Side-chain replacements in a minibinder for a hemerythrin-like protein

The surface this binder covers is mostly helical, with two tryptophans, several alanines, a proline and a methionine lying beside serines and charged residues. It belongs to a hemerythrin-like domain-containing protein from Pseudomonadota. All structures and binding effects described here are computed, and none has been measured.

Target sequence: MARRSILTTLKAEHDALRELFARIDETTDRAEKTRAELLMKIEQNLIPHAKWEESVFYPAFRERADRDGRKTYAEAMLEHAAVEKTVLPAVKAAATASEEFAGRAKVFGELIDHHAREEETTMFRMARELFSAEELADFDEAYAAWKESPAAAMALGMEGAKSGLRAVAAKVGGP

Starting binder, 76 residues: MEEIFEEIIKAALERLIKYYKKGKRKAVEYLIAVYKNAGIFSDEQLEKFAKALETGEDAFAVLKQIVAEVLAEEEQ

Predicted complex (target, then binder):
Amino acid sequence: MARRSILTTLKAEHDALRELFARIDETTDRAEKTRAELLMKIEQNLIPHAKWEESVFYPAFRERADRDGRKTYAEAMLEHAAVEKTVLPAVKAAATASEEFAGRAKVFGELIDHHAREEETTMFRMARELFSAEELADFDEAYAAWKESPAAAMALGMEGAKSGLRAVAAKVGGP
Amino acid sequence: MEEIFEEIIKAALERLIKYYKKGKRKAVEYLIAVYKNAGIFSDEQLEKFAKALETGEDAFAVLKQIVAEVLAEEEQ
Repeated sequence: MARRSILTTLKAEHDALRELFARIDETTDRAEKTRAELLMKIEQNLIPHAKWEESVFYPAFRERADRDGRKTYAEAMLEHAAVEKTVLPAVKAAATASEEFAGRAKVFGELIDHHAREEETTMFRMARELFSAEELADFDEAYAAWKESPAAAMALGMEGAKSGLRAVAAKVGGP
Repeated sequence: MEEIFEEIIKAALERLIKYYKKGKRKAVEYLIAVYKNAGIFSDEQLEKFAKALETGEDAFAVLKQIVAEVLAEEEQ
């Protein structure tokens, strides 16, 4: 029987993230609890997803890729870094009941959507040529195990702490 | 709490044993790769564990050793 591909799973998670960002965009500036809950759900979706790609999928893709694929890999990795080091910390640093949060969350969502579209069109097309259906299913099975793993929850907590420290340092500039 | 942290690292390693016993060798390989990047375990600890799985050594004994090492490192 046909097993589920990692590409299907990643696409579905991109769609879930798009929906969460759309919901943040619909909030008023007074929607403090809703914005906090939506951002938490975004992080819960995004951080294990990104960690898996960086650790497993992207390196495997790069290893088999030609020059164009290696360029695609480099673009994806830099887009991850921009979100992790700058954009997500900036969103988390803004008060959820503010226009600042709304503007930063909008940029965050636009960057995620841009990254996801490039991945879904260019990288996934290449991946279907580089990996067998069995290999893509093996990735998916391991990803499901990772997402359900307590280790993924720990990585989420650790990344959150790092983001908070960077945001504080950026705001105060070394008091 | 420390009990929650201890249970998390135990469960992460037990998951490797579970998939290995099911013959899911690729899943184990990929989980080890992401565990290395997650910052919970050292590369040496994970390589030791993977070797125990492959050679048929008592993986639970190695699991207990790694758990103790991680908890000791977390202290200070």

The binder meets this surface mainly through its first two helices. Each candidate is made from the working design, the best so far, and is compared with it.

1. What does Y30E do in the binder's second helix? The predicted effect is negative. Tyr30 rests against the target's Trp52, Val56, Asp138, Phe139 and Ala142, while the candidate has no reliable bound structure. Glutamate probably fares poorly because it brings a negative charge to a largely nonpolar patch that already has an aspartate beside it.

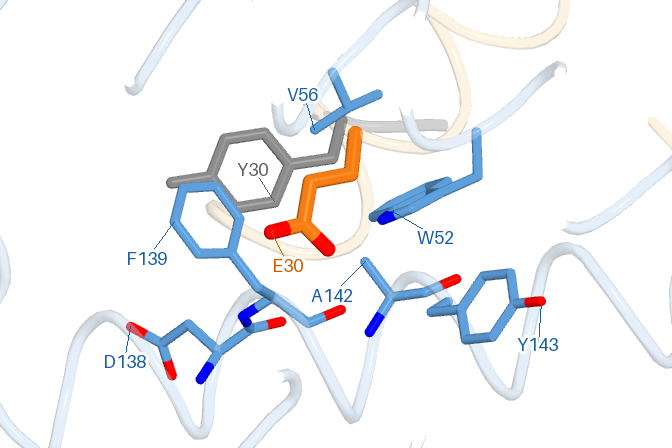
Y30E, laid onto the earlier pose, near target Trp52, Val56, Asp138, Phe139 and Ala142, with the old side chain gray, the new one orange and target residues blue. Only one of the repeated predictions is pictured each time, with dashes for its possible hydrogen bonds; a bond that most other predictions lack is treated as absent in the text.

2. How does L31G fare, one position along? Its predicted effect is negative. Leu31 covers the target's Ala145 and Trp146, and with glycine no convincing complex emerges. Losing the side chain presumably uncovers this hydrophobic spot, and glycine also tends to loosen helices.

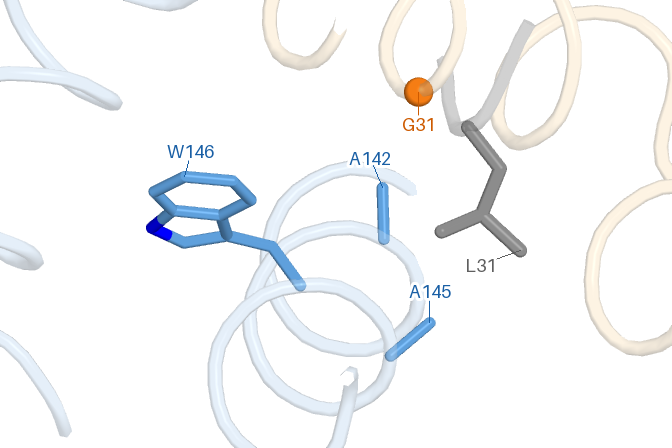
L31G beside target Ala142, Ala145 and Trp146.

3. What follows from exchanging aromatic rings with Y35W? The predicted effect is negative. Tyr35 lies against target Trp146 and Ala151 and hydrogen-bonds to Ser149. The candidate's placement is uncertain, but tryptophan is bulkier and lacks the hydroxyl, so it may match neither the space nor the polar partner.

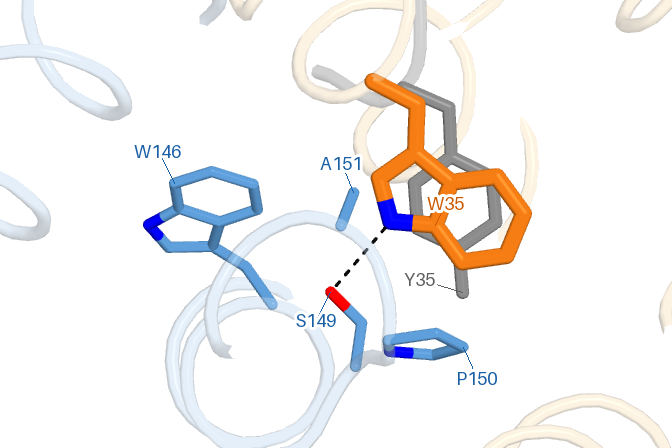
Y35W among target Trp146, Ser149, Pro150 and Ala151.

4. And V34L, also in the second helix? This replacement has a negative predicted effect. Val34 sits among the target's Lys51, Trp52, Ser55 and Trp146, and the leucine version finds no dependable binding position. Both residues are hydrophobic, which suggests that leucine's extra length is the difficulty.

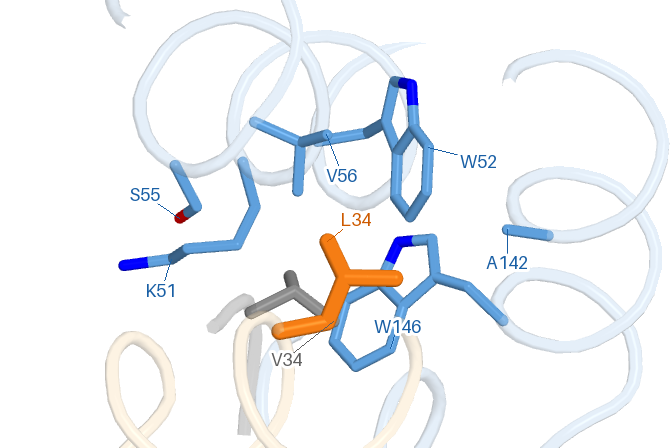
V34L, laid onto the earlier pose, near target Lys51, Trp52, Ser55 and Trp146.

5. What happens when A27G, L31V and I40T are made together? The predicted effect is negative. Ala27 touches target Ala142, Leu31 covers Ala145 and Trp146, and Ile40, in the loop after the second helix, meets Ala151 and Met154. The new complex is unresolved. Each replacement trims nonpolar surface, a plausible cost, but their shares cannot be separated.

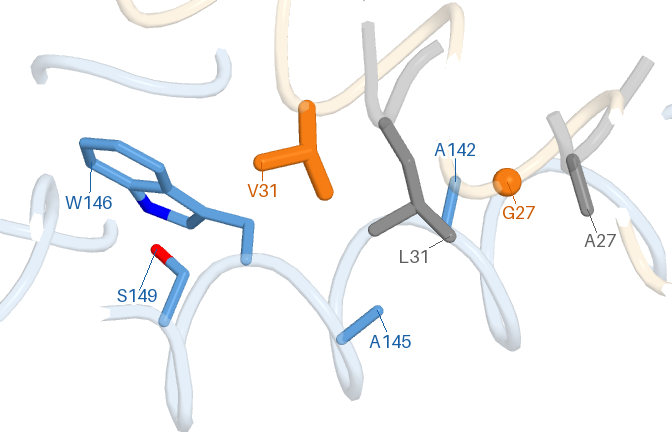
L31V and A27G opposite target Ala142, Ala145, Trp146 and Ser149.

6. Turning to the first helix, what does I8M do? The predicted effect is strongly positive, and this candidate becomes the working design. Met8 touches the same target residues as Ile8, Pro150 and Met154. Elsewhere, binder Tyr35 gains packing against Ser149, and Lys26 leaves Asp138. A flexible, unbranched side chain may settle better on this nonpolar patch, though the contacts alone do not explain so large a gain.

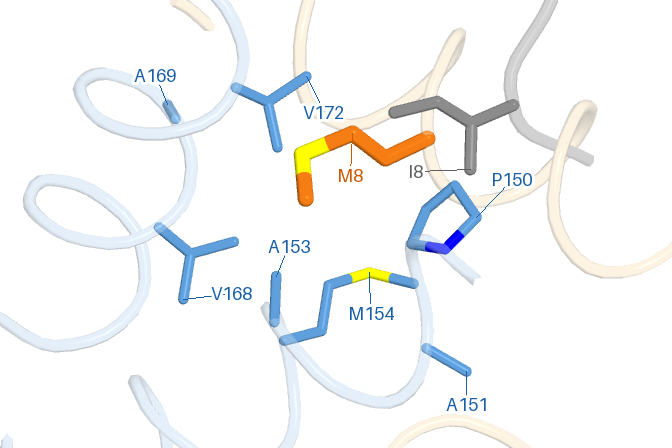
I8M with target Pro150, Ala153, Met154, Ala169 and Val172.

7. What comes of adding a hydroxyl with A12S? Here the predicted effect is strongly negative. Ala12 only grazes the target's Ser149, Pro150, Ala151 and Met154, yet the serine candidate cannot be placed with confidence. A hydroxyl is costly to bury unless it finds a partner, which may not happen in this setting.

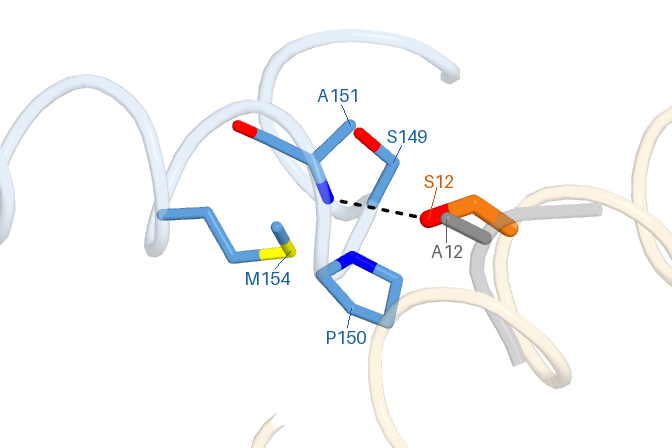
A12S facing target Ser149, Pro150, Ala151 and Met154.

8. How does Y30S compare with the working design? Its predicted effect is strongly negative. Tyr30 currently contacts target Val56, Phe139 and Ala142, whereas Ser30 keeps only Val56 and hydrogen-bonds to Trp52. Binder Arg15 gains a hydrogen bond to the backbone of Glu148, but Val34 loses Trp52. In this candidate, the new bonds apparently fail to repay the lost packing.

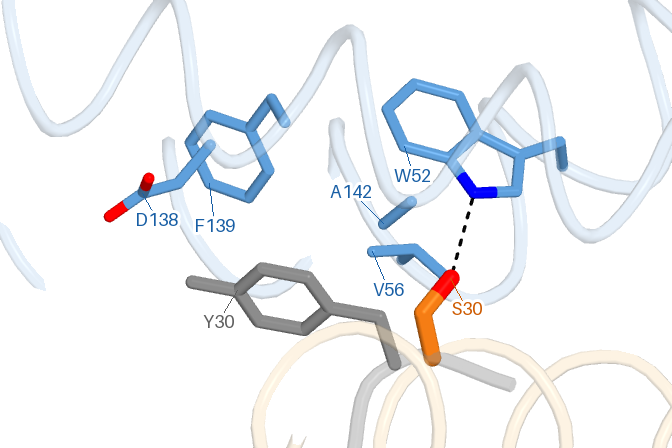
Y30S near target Trp52, Val56, Phe139 and Ala142.

9. What about A33S, further along the second helix? The replacement has a strongly negative predicted effect. Ala33 just brushes target Ser55 and Val56, and the candidate yields no trustworthy complex. Serine favors helices less than alanine does, but such faint contacts leave the size of the loss unexplained.

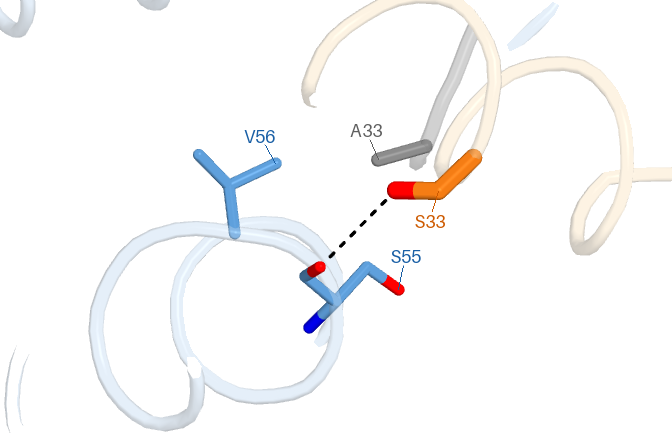
A33S next to target Ser55 and Val56.

10. What do M1Q, F5L and A12H do as a set? The predicted effect is strongly negative, and the binder shifts on the target. Position 1 has no stable contact before or after. Leu5 touches target Leu165 where Phe5 touched Met154, and His12 presses on Ser149 and Pro150, which alanine only skimmed. Binder Met8 loses Met154, Arg15 loses Glu148 and Ser149, and Lys24 approaches the like charge of target Arg3. Binder Tyr19 and Ile40 gain contacts with Glu141 and Ala151, respectively. Histidine's bulk may displace the first helix, although no replacement is isolated here.

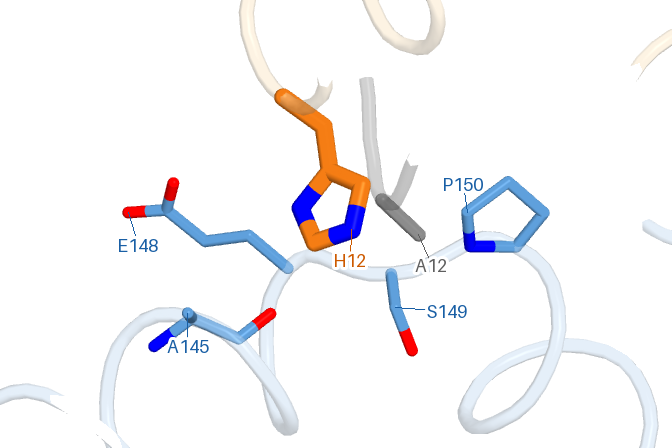
A12H, with the old binder laid onto the new pose, near target Ala145, Glu148, Ser149 and Pro150.

11. How do F5P, R15K and Y19W fare in the first helix? Together they have a strongly negative predicted effect. In the working design, Phe5 contacts target Met154, Arg15 lies along Glu148 and Ser149 with a salt bridge to the glutamate, and Tyr19 rests on Ala145. The candidate has no well-defined pose. Proline interrupts a helix's backbone hydrogen bonds and is a natural suspect, but the other replacements may contribute.

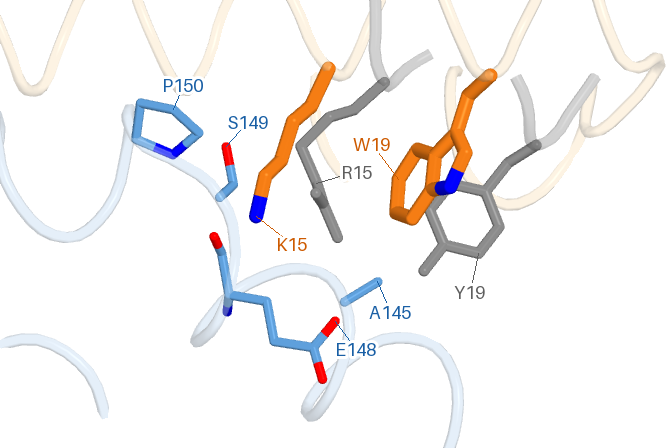
R15K and Y19W, laid onto the earlier pose, by target Ala145, Glu148, Ser149 and Pro150.

12. What results from enlarging three small residues with A12L, A33Q and G39I? The predicted effect is strongly negative. Ala12 skims the target from Ser149 to Ala151 and at Met154, Ala33 skims Ser55 and Val56, and the loop residue Gly39 skims Met158. No reliable arrangement is found for the candidate. Crowding or a strained loop could be responsible, since a light contact need not mean spare room.

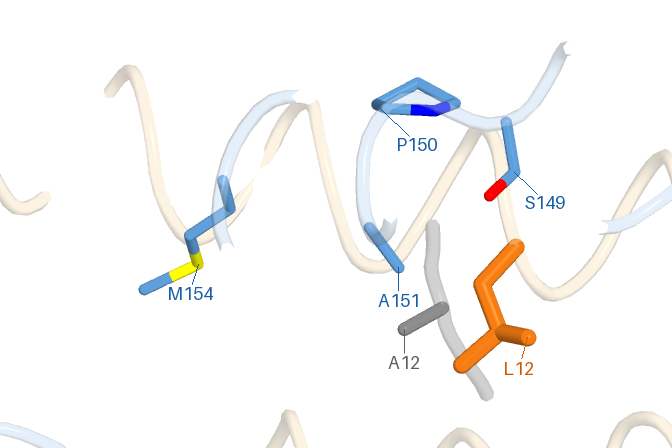
A12L opposite target Ser149, Pro150, Ala151 and Met154.

13. What does A38I do at the end of the second helix? The predicted effect is positive, and Ile38 joins Met8 in the working design. Ala38 hardly reaches target Trp146, Ala151, Ala155 and Met158, while isoleucine packs against the tryptophan and both alanines. It appears to fill a hydrophobic hollow that alanine leaves partly empty.

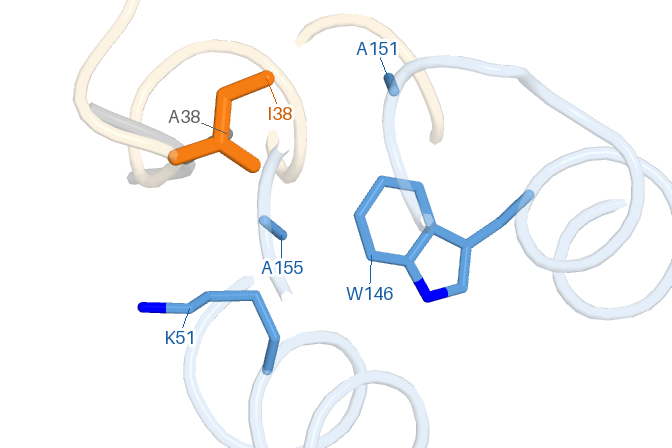
A38I among target Lys51, Trp146, Ala151 and Ala155.

14. And Q65E, in the fourth helix? The predicted effect is about neutral, and the working design stays as it is. Neither glutamine nor glutamate makes a lasting target contact, which probably explains why the charge matters little. Binder Val34 loses its contact with target Trp52 at no evident cost.

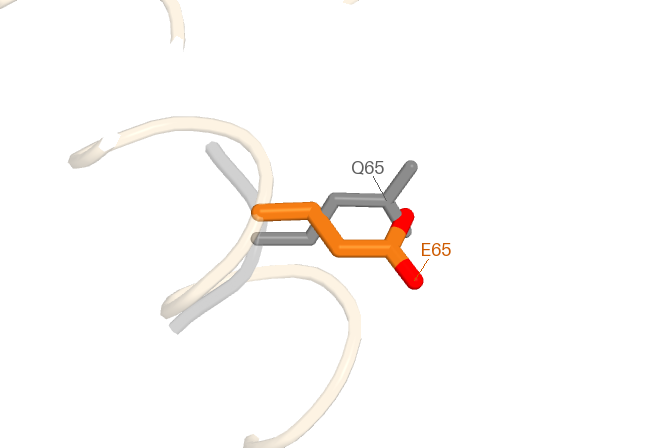
Q65E, with no target residue close enough to be drawn.

15. What happens when leucine gives way to its isomer in L31I? The predicted effect is strongly negative. Leu31 lies on target Ala145 and Trp146, but the isoleucine candidate has no credible bound structure. Isoleucine is just as large and nonpolar, yet branches nearer the backbone. With the earlier glycine and valine candidates, this suggests that leucine's particular shape matters.

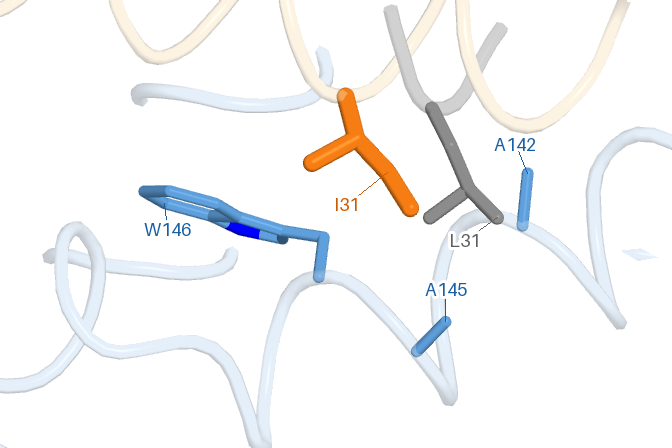
L31I beside target Ala142, Ala145 and Trp146.

16. What do A12S, R15T and Y30S do in combination? Their predicted effect is positive, and all three are kept. Ser12 turns alanine's faint contact into a hydrogen bond to the backbone of target Ala151. Thr15 retains Ser149 but gives up arginine's contact with Glu148. Ser30 hydrogen-bonds to Trp52 and keeps Val56, surrendering Phe139 and Ala142. Elsewhere, binder Met1 gains Ala170, Glu2 forms a salt bridge with Arg166, and Met8 reaches Ala169, while Val34 loses Trp52 and Asn37 loses a backbone hydrogen bond to Lys51. Each serine was strongly unfavorable alone, before Ile38 was present, so context evidently matters. The smaller residues at 15 and 30 may let the first helix settle differently, but no single replacement can take the credit.

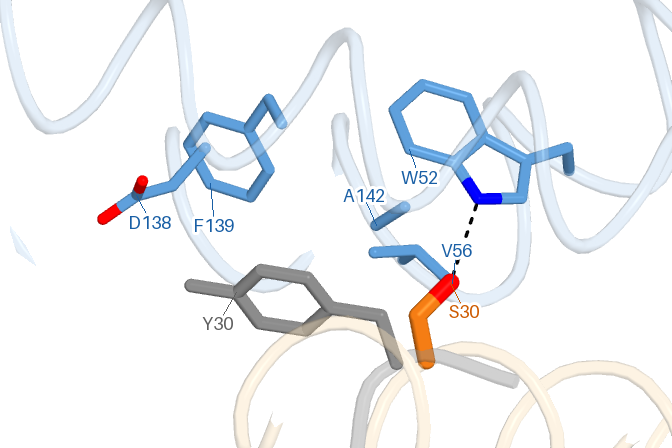
Y30S with target Trp52, Val56, Asp138, Phe139 and Ala142.

This last candidate is the best overall. It carries I8M, A12S, R15T, Y30S and A38I, has a confidently modelled interface, and is predicted to bind far better than the starting design.

Final sequence: MEEIFEEMIKASLETLIKYYKKGKRKAVESLIAVYKNIGIFSDEQLEKFAKALETGEDAFAVLKQIVAEVLAEEEQ

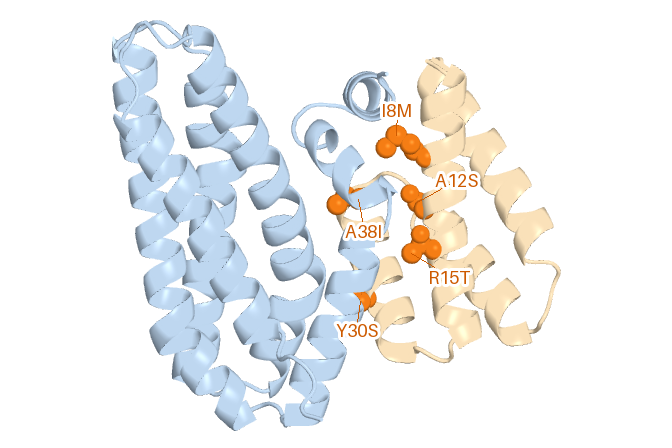
The whole final complex, with the target pale blue, the binder pale orange and the side chains that differ from the start as orange spheres.

Against this target, the predictions favor closely fitted hydrophobic side chains around Trp146: leucine at binder position 31, valine at 34, tyrosine at 35 with its hydrogen bond to Ser149, and isoleucine at 38. On the neighboring patch of target Pro150, Met154 and Ala169, they favor flexible methionine at 8, accompanied by Phe5 and Ile40, neither of which is tested alone. Serines at 12 and 30 supply hydrogen bonds to the Ala151 backbone and Trp52, but are favored only together, alongside Thr15 and Ile38. At the rim, binder Glu2, Lys18 and Lys24 pair with target Arg166, Glu148 and Glu141 in the final model, though their individual worth is untested.

The predictions argue against glutamate at 30, glycine or isoleucine at 31, larger residues at 34 and 35, and serine at 33. Bulk at 12 and proline in the first helix also look risky, although that evidence comes only from combined replacements.